The starting design was a nanobody (VHH) directed at a pectinesterase from Streptomyces, and it had no reliably predicted seat on that target.

Target sequence: MSRQVLTVCPEGTEGFRTIGEALARARSGAVISVRPGIYEENLVVATRVTIVAEQARGTVEIRPRRGSVLTLKADAVMLTDLVLRGRDEELPAVDAARGQVAMDGCEVSGASWAAVLARDAGSLAMRDCRVAHG

Starting design: QVQLQESGGGLVQPGGSLRLSCTASESLSNFYRMGWYRQISGKERELVARIYIDTSNLDYSDSVKGRFTITRDNTKNTVYLQMNSLKRGDTAVYYCNAIHRRGLIHTEIWGQGTQVTVSS

Predicted starting complex, target first:
């Protein structure tokens, strides 16, 4: 069975305008292919998906004004070649609340006491990532 | 893998006292924050008391201020919750909670829980 691929384009000329819209339509195992841009979104993931920069590492930045950049509530998420910029002074940029957050080639920064948090029911797998305080 | 060992729960009459202990498998200096939450039957887990390791700042929920005291012993890697003037409404499962830190990557850890029952 071929994997569902959902394209995200900030101009809205193809696929979805936001990553959140694509997440709402994603079936388990979907790949969300994100075109270059700055996305001011809080991502909440409860279904197994991969979110990947379509073109090159560092060209996709997810940068909400408040809240965590990504919260995993169930199952797993794979993040590839993304820039995640948390700006909330109280919440982590990445919150693995339940399930596994796997990151490859990502840059994560946060403005709070933690950039990345794994809660009791959560876990992290990181490869070739940079974690910094913003 | 970091572990938390809780002890000190039990049955006590209204007005009585109990002391809970939470011992970490590592030095307390490896933690950002430690404390207790409780779960009253049918309700969500709620903060009781916590201590921020580096600053020694304390938080208490309003419902326990003046009755409960959180302290620590760094030589035993242990945090204590002294519970005085216990009320029937304090009946709950009490969980030790800790935030272990390694740079900017933090891990939340929960103990297994210990029952405190306030009943005559």
């Amino acid at each position: 069975m071929s994997r569902q691929v959902l394209t995200v384009c900030p101009e809205g000329t193809e696929g979805f305008r936001t990553i959140g819209e694509a997440l709402a339509r994603a079936r388990s195992g979907a790949v969300i292919s994100v075109r270059p841009g700055i996305y001011e979104e809080n991502l909440v993931v409860a279904t197994r998906v991969t979110i990947v920069a379509e073109q090159a590492r560092g060209t996709v930045e997810i940068r909400p004004r408040r809240g965590s950049v990504l919260t995993l509530k169930a199952d797993a998420v794979m993040l590839t070649d993304l820039v995640l910029r948390g700006r909330d002074e109280e919440l982590p940029a990445v919150d693995a609340a339940r399930g596994q957050v796997a990151m490859d080639g990502c840059e994560v920064s946060g403005a709070s006491w933690a950039a990345v948090l794994a809660r009791d029911a959560g876990s992290l797998a990181m490869r070739d990532c940079r974690v910094a305080h913003g | 893998q970091v572990q938390l060992q809780e002890s000190g729960g039990g049955l006590v009459q209204p007005g009585g006292s109990l002391r809970l202990s939470c011992t970490a498998s590592e030095s307390l200096s490896n933690f950002y924050r430690m404390g207790w939450y409780r779960q009253i039957s049918g309700k969500e887990r709620e903060l009781v008391a916590r201590i921020y390791i580096d600053t020694s700042n304390l938080d208490y929920s309003d419902s326990v201020k003046g009755r409960f005291t959180i302290t620590r012993d760094n030589t035993k890697n242990t945090v204590y919750l002294q519970m005085n003037s216990l009320k029937r409404g304090d009946t709950a499962v009490y969980y030790c909670n800790a935030i272990h830190r390694r740079g900017l990557i933090h891990t939340e850890i929960w103990g297994q829980g210990t029952q405190v029952t306030v009943s005559s």

Every structure and every effect on binding described here was computed rather than measured. Residues are numbered sequentially along each chain, not by an antibody scheme.

## Variant 1: Tyr32Gln

The Tyr32Gln variant underperformed the running best, then the starting design, in predicted binding. This CDR1 edit replaced an aromatic ring with a polar amide. Neither design could be placed with confidence, so contacts could not explain the loss.

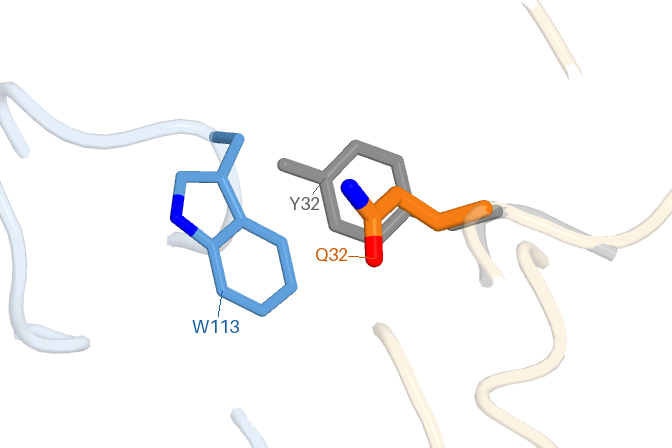
Tyr32Gln is shown with target Trp113, with the old side chain in gray, the new one in orange and the target residue in blue. These views use one predicted model apiece and draw its polar contacts as dashes; the text follows the consensus of the predictions, so the two can differ.

## Variant 2: Tyr32Phe

The predicted affinity of the Tyr32Phe variant, set against the running best, came out about even. The pose remained uncertain, and Tyr32 stayed. Since phenylalanine was tolerated where glutamine was not, the ring probably mattered more than the hydroxyl.

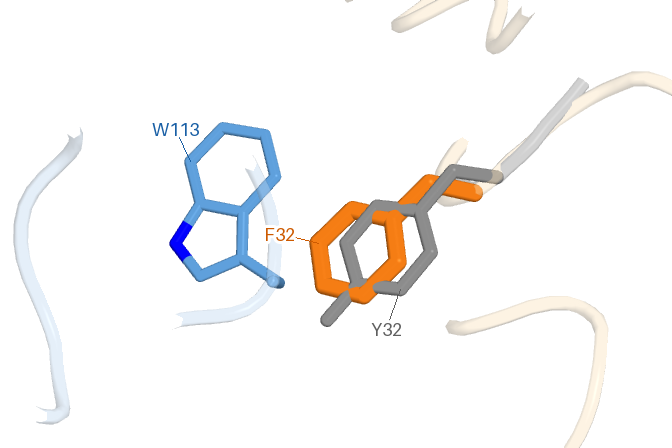
Tyr32Phe is shown with target Trp113.

## Variant 3: Ile109Thr

With Ile109Thr present, the binder's modelled hold on the target tightened, and the edit was carried forward. The binder now took a definite pose, in which Thr109 of CDR3 only grazed target Asp120. A smaller, polar side chain may have suited that acidic loop residue, but so faint a contact hardly explained the gain.

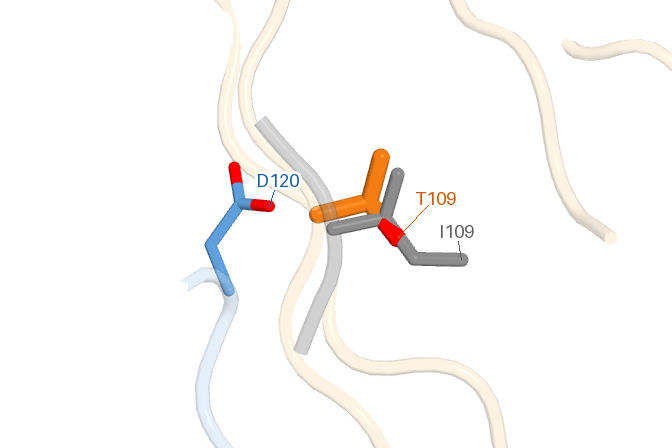
Ile109Thr is shown with target Asp120.

## Variant 4: Leu104Tyr

Once Leu104Tyr was introduced, the binder was predicted to bind much as before. Both residues at this CDR3 position made backbone hydrogen bonds with target Ala115 and Val116 and lay against Ala132 and His133, although tyrosine lost leucine's contact with Val131. The backbone pairing may have counted for more than the choice of side chain. Leu104 stayed.

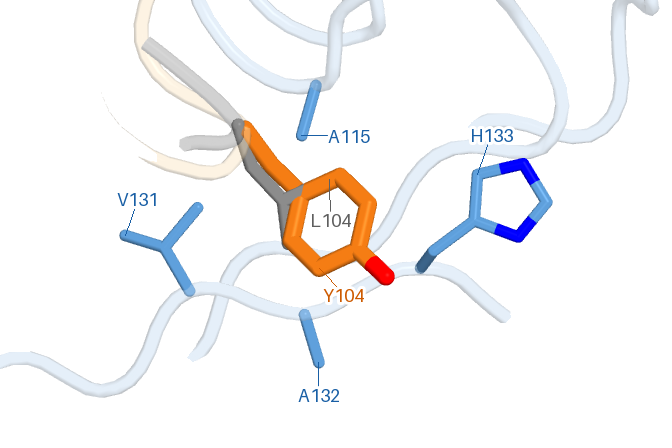
Leu104Tyr is shown with target Ala115, Val131, Ala132 and His133.

## Variant 5: Glu108Arg

Next came Glu108Arg, which greatly worsened predicted binding and was dropped. Glu108 in CDR3 had paired its backbone with target Ala118 and Asp120 and rested against Arg119. With arginine, the binder could no longer be placed reliably. Putting a positive charge beside target Arg119 plausibly turned attraction into repulsion.

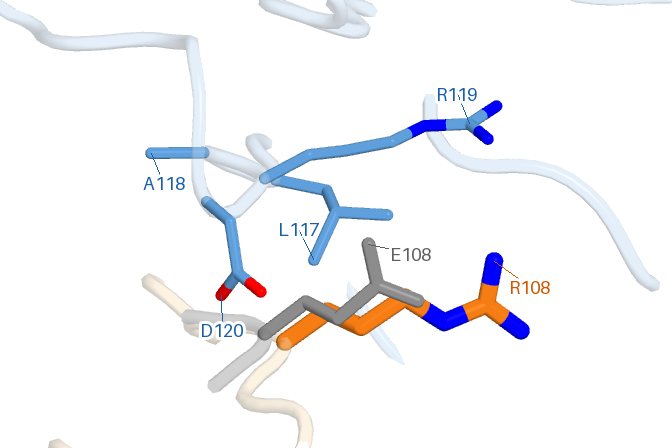
Glu108Arg is shown with target Leu117, Ala118, Arg119 and Asp120.

## Variant 6: Ile105Asn

Once Ile105Asn was made, the modelled interaction was severely undermined, so Ile105 stayed. This CDR3 isoleucine had leaned on target Val116, and without it the pose became uncertain. A short, polar amide was probably a poor partner for that nonpolar strand surface.

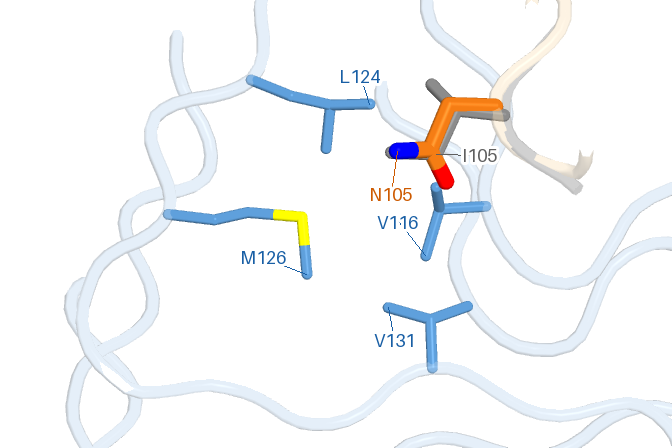
Ile105Asn is shown with target Val116, Leu124, Met126 and Val131.

## Variant 7: His106Val

The His106Val variant far outperformed the running best in predicted binding and was carried forward. Valine kept this CDR3 position's backbone hydrogen bonds with target Val116 and Ala118 and its contacts with Trp113 and Ala114. It gave up histidine's hydrogen bond to the Trp113 backbone but reached target Leu117.

Binder Arg101 took over that hydrogen bond and also lay against Trp113, while binder Leu104 traded contact with target Val131 for Ala115. Valine is nonpolar and its beta branching favors an extended backbone, so it probably suited both the surface and the strand pairing.

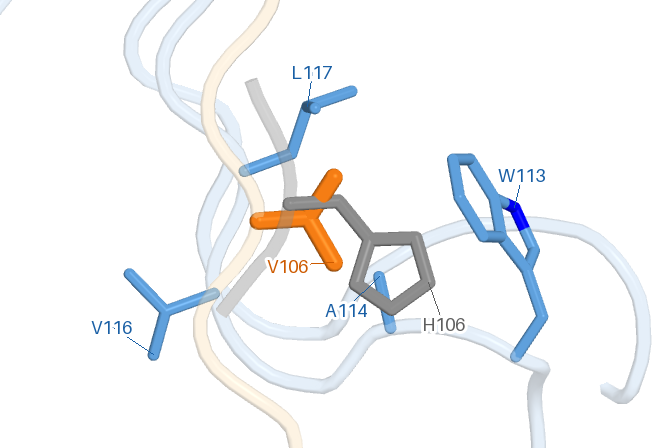
His106Val is shown with target Trp113, Ala114, Val116 and Leu117.

## Variant 8: Ile99Phe

The computed affinity of the Ile99Phe variant came out ahead, making it the running best. Isoleucine at this CDR3 position had touched only target Trp113, whereas phenylalanine spanned Trp113 and Leu117. The larger ring likely covered this hydrophobic patch more fully. Elsewhere, binder Arg101 let go of Trp113, and binder Glu108 now bonded to the target Asp120 backbone through its side chain instead of its own backbone.

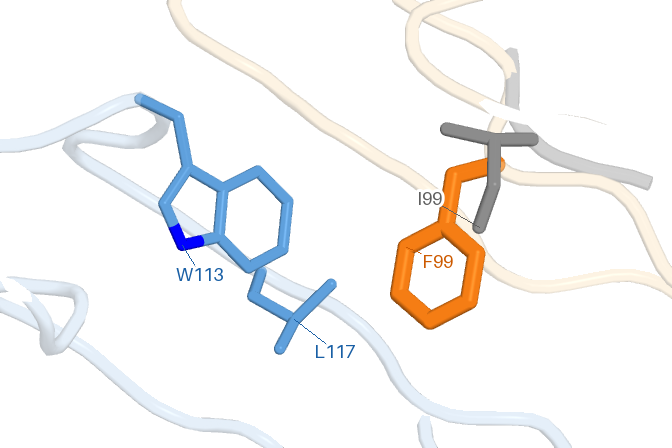
Ile99Phe is shown with target Trp113 and Leu117.

## Variant 9: Val106His

With Val106His present, the binder's predicted hold loosened sharply, and Val106 stayed. The backbone pairing survived and binder Ile105 gained a contact with target Val116, but histidine again missed target Leu117. Phe99 apparently could not stand in for what valine provided.

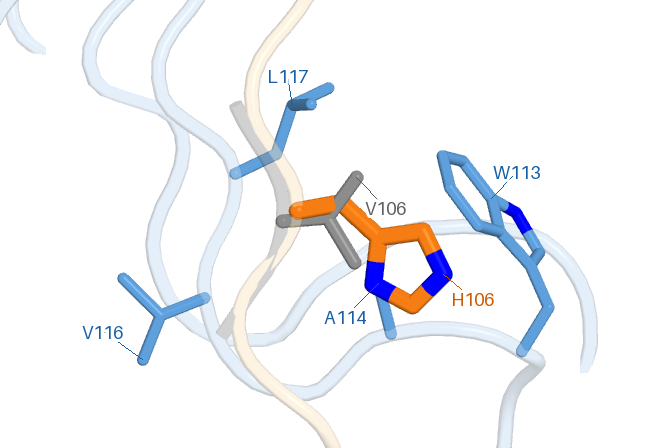
Val106His is shown with target Trp113, Ala114, Val116 and Leu117.

## Variant 10: Glu108Tyr

Once Glu108Tyr was introduced, the binder was expected to bind far more loosely, and the edit was discarded. Tyrosine kept the backbone bond with target Ala118 and the contact with Arg119, added packing against Ala97 and Ala118, and hydrogen bonded to the backbone of Ala97 instead of Asp120.

Binder Leu104 moved from target Ala115 to Val131 in its packing, and binder Thr107 gained contacts, but binder Ile105 and Trp110 lost target Met126 and Asp120, respectively. The new contacts seemingly could not replace glutamate's charge and its link to Asp120.

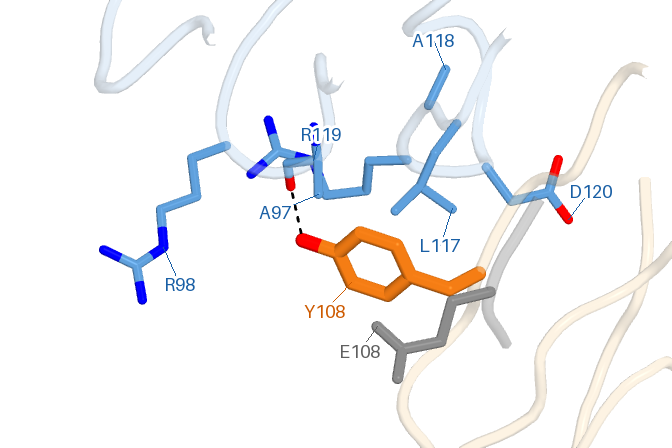
Glu108Tyr is shown with target Ala97, Arg98, Leu117, Ala118, Arg119 and Asp120.

## Variant 11: Val106Leu

Next came Val106Leu, which worsened computed binding and was not kept. Leucine preserved the backbone pairing and the contacts with target Trp113 and Ala114, and binder Trp110 gained a backbone hydrogen bond to target Asp120. Yet despite being larger, leucine missed target Leu117. This suggested that valine's shape mattered as well as its hydrophobicity.

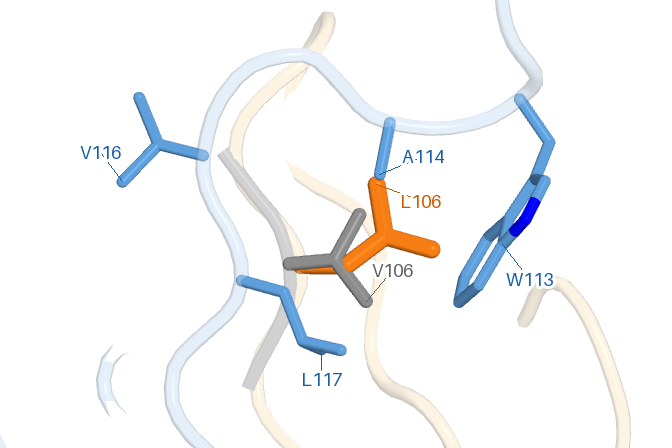
Val106Leu is shown with target Trp113, Ala114, Val116 and Leu117.

## Variant 12: Ile105Arg

Once Ile105Arg was made, the predicted interaction was weakened, so Ile105 stayed. In the running best, isoleucine lay against target Met126 and Val131. Arginine kept Met126 but exchanged Val131 for Val116. Its aliphatic stem could offer some packing, but its charged tip, like asparagine's amide, probably fitted this nonpolar surface poorly.

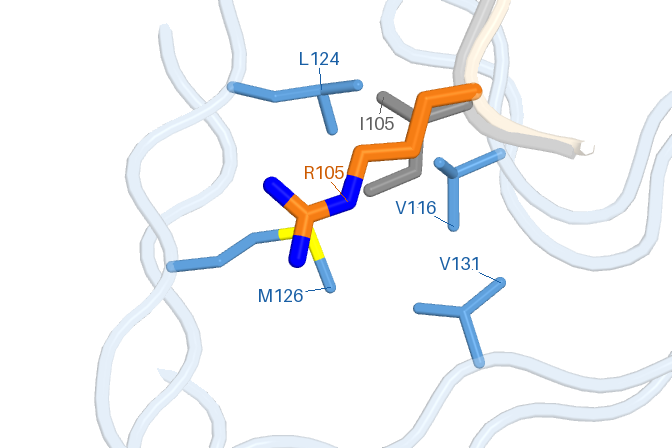
Ile105Arg is shown with target Val116, Leu124, Met126 and Val131.

## Variant 13: Thr107Val

The Thr107Val variant's modelled binding roughly paralleled the running best, and Thr107 stayed. Either residue at this CDR3 position merely brushed target Ala118, which may be why exchanging a hydroxyl for a methyl made little difference.

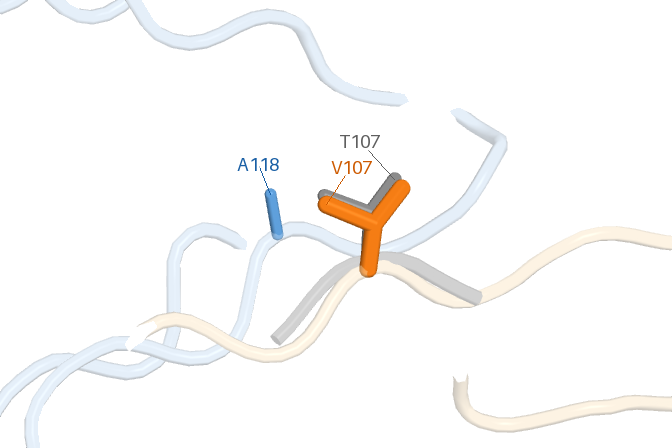
Thr107Val is shown with target Ala118.

## Variant 14: Val106Asp

The predicted affinity of the Val106Asp variant came out far behind the running best, and the edit was dropped. Aspartate retained its backbone bonds and touched target Ala114 and Leu117, but lost Trp113. Binder Leu104 also lost its backbone pairing with target Ala115 and Val116.

New contacts elsewhere, including a salt bridge from binder Glu108 to target Arg119, did not compensate. Burying a carboxylate against a hydrophobic patch was probably costly and may have loosened the neighboring strand pairing.

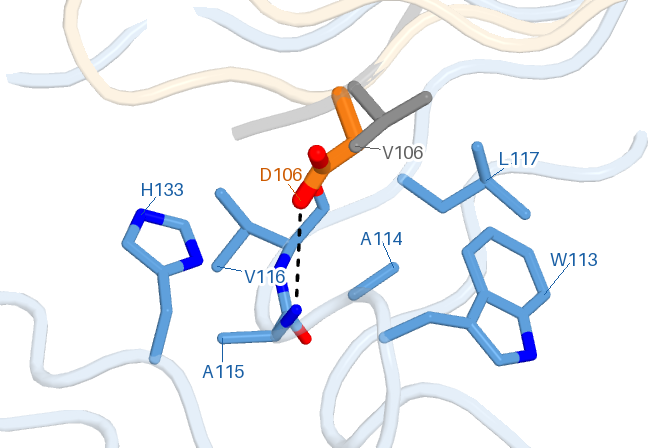
Val106Asp is shown with target Trp113, Ala114, Ala115, Val116, Leu117 and His133.

## Variant 15: Tyr32Arg

With Tyr32Arg present, the binder's computed hold loosened, so Tyr32 stayed. Arginine touched target Trp113 as tyrosine had, but binder Phe99 lost its contact with target Leu117. Together with the glutamine and phenylalanine variants, this suggested that an aromatic ring here best supported the packing around Trp113.

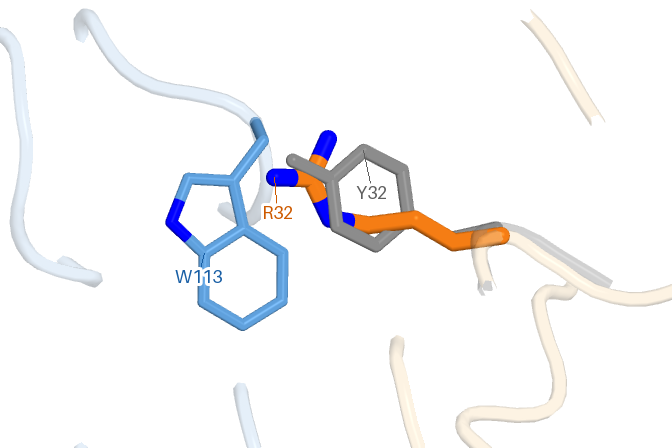
Tyr32Arg is shown with target Trp113.

## Variant 16: Glu108Gly

Once Glu108Gly was introduced, the binder was predicted to bind much more loosely, and the edit was discarded. Glycine kept the backbone bond with target Ala118 but lost the contact with Arg119 and the hydrogen bond to Asp120. Backbone pairing alone appeared insufficient, and glycine's flexibility may have added to the cost.

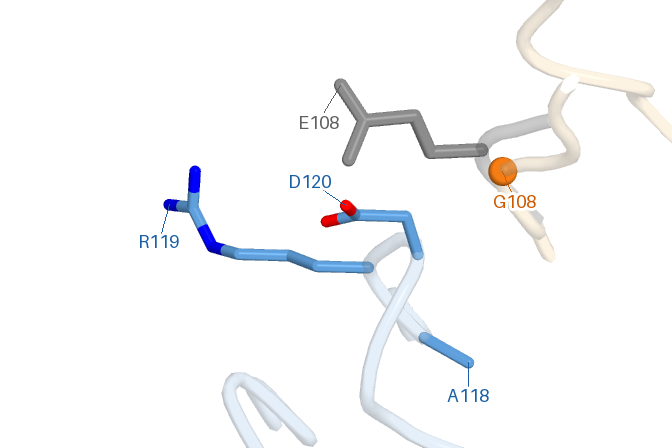
Glu108Gly is shown with target Ala118, Arg119 and Asp120.

## Variant 17: Glu108Asp

Next came Glu108Asp, which worsened modelled binding and was not kept. Aspartate held the backbone bond with target Ala118 but lost the interactions with Arg119 and Asp120. Binder Phe99 and Trp110 also lost target Leu117 and Asp120, respectively, although binder Leu104 and Thr107 gained contacts. The penalty was milder than for the other edits here, suggesting that the negative charge helped but glutamate's reach mattered too.

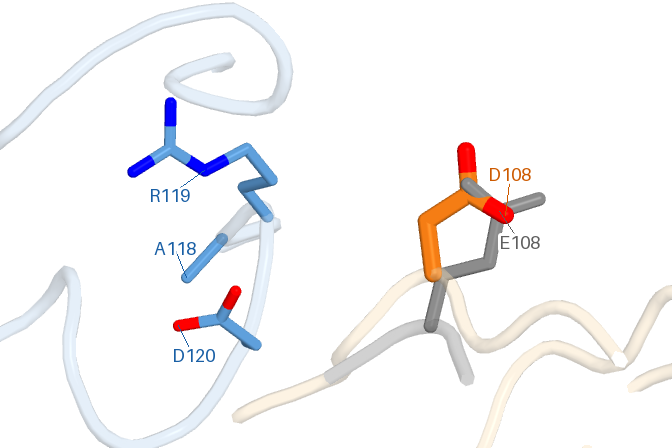
Glu108Asp is shown with target Ala118, Arg119 and Asp120.

## The overall best design

The overall best was variant 8, carrying Ile99Phe + His106Val + Ile109Thr. Its predicted binding was far better than that of the starting design, and its interface was modelled with moderate confidence.

Final design: QVQLQESGGGLVQPGGSLRLSCTASESLSNFYRMGWYRQISGKERELVARIYIDTSNLDYSDSVKGRFTITRDNTKNTVYLQMNSLKRGDTAVYYCNAFHRRGLIVTETWGQGTQVTVSS

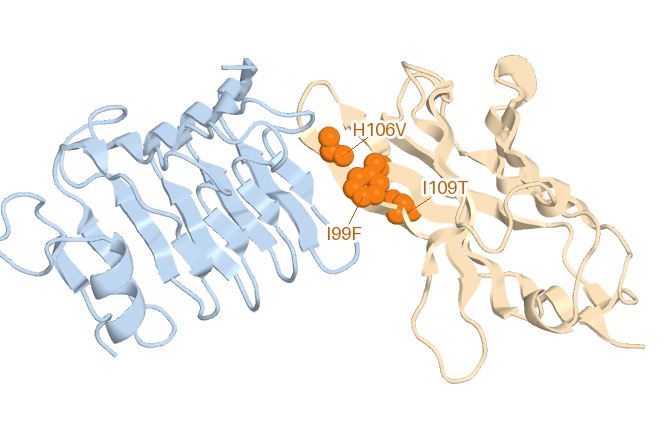
The whole final complex is shown with the target in pale blue, the binder in pale orange and the side chains changed by Ile99Phe + His106Val + Ile109Thr as orange spheres.

## What this target wants

The predictions favor a CDR3 that lies along the target as a strand, with the backbones of binder residues 104, 106 and 108 bonded to target Ala115, Val116 and Ala118. Over target Trp113 and Leu117, they favor a compact, beta-branched valine at binder position 106 and a phenylalanine at 99, with an aromatic ring at 32 also meeting Trp113.

Binder position 105 did best with a hydrophobic isoleucine against target Met126 and Val131, and position 108 with a glutamate long enough to rest on target Arg119 and reach the Asp120 backbone. Threonine was preferred to isoleucine at binder position 109 for unclear reasons, while 104 tolerated tyrosine and 107 tolerated valine.

On the binder, the predictions argue against glutamine or arginine at 32, polar or charged residues at 105, bulkier or acidic residues at 106, and shortening Glu108 or removing or reversing its charge.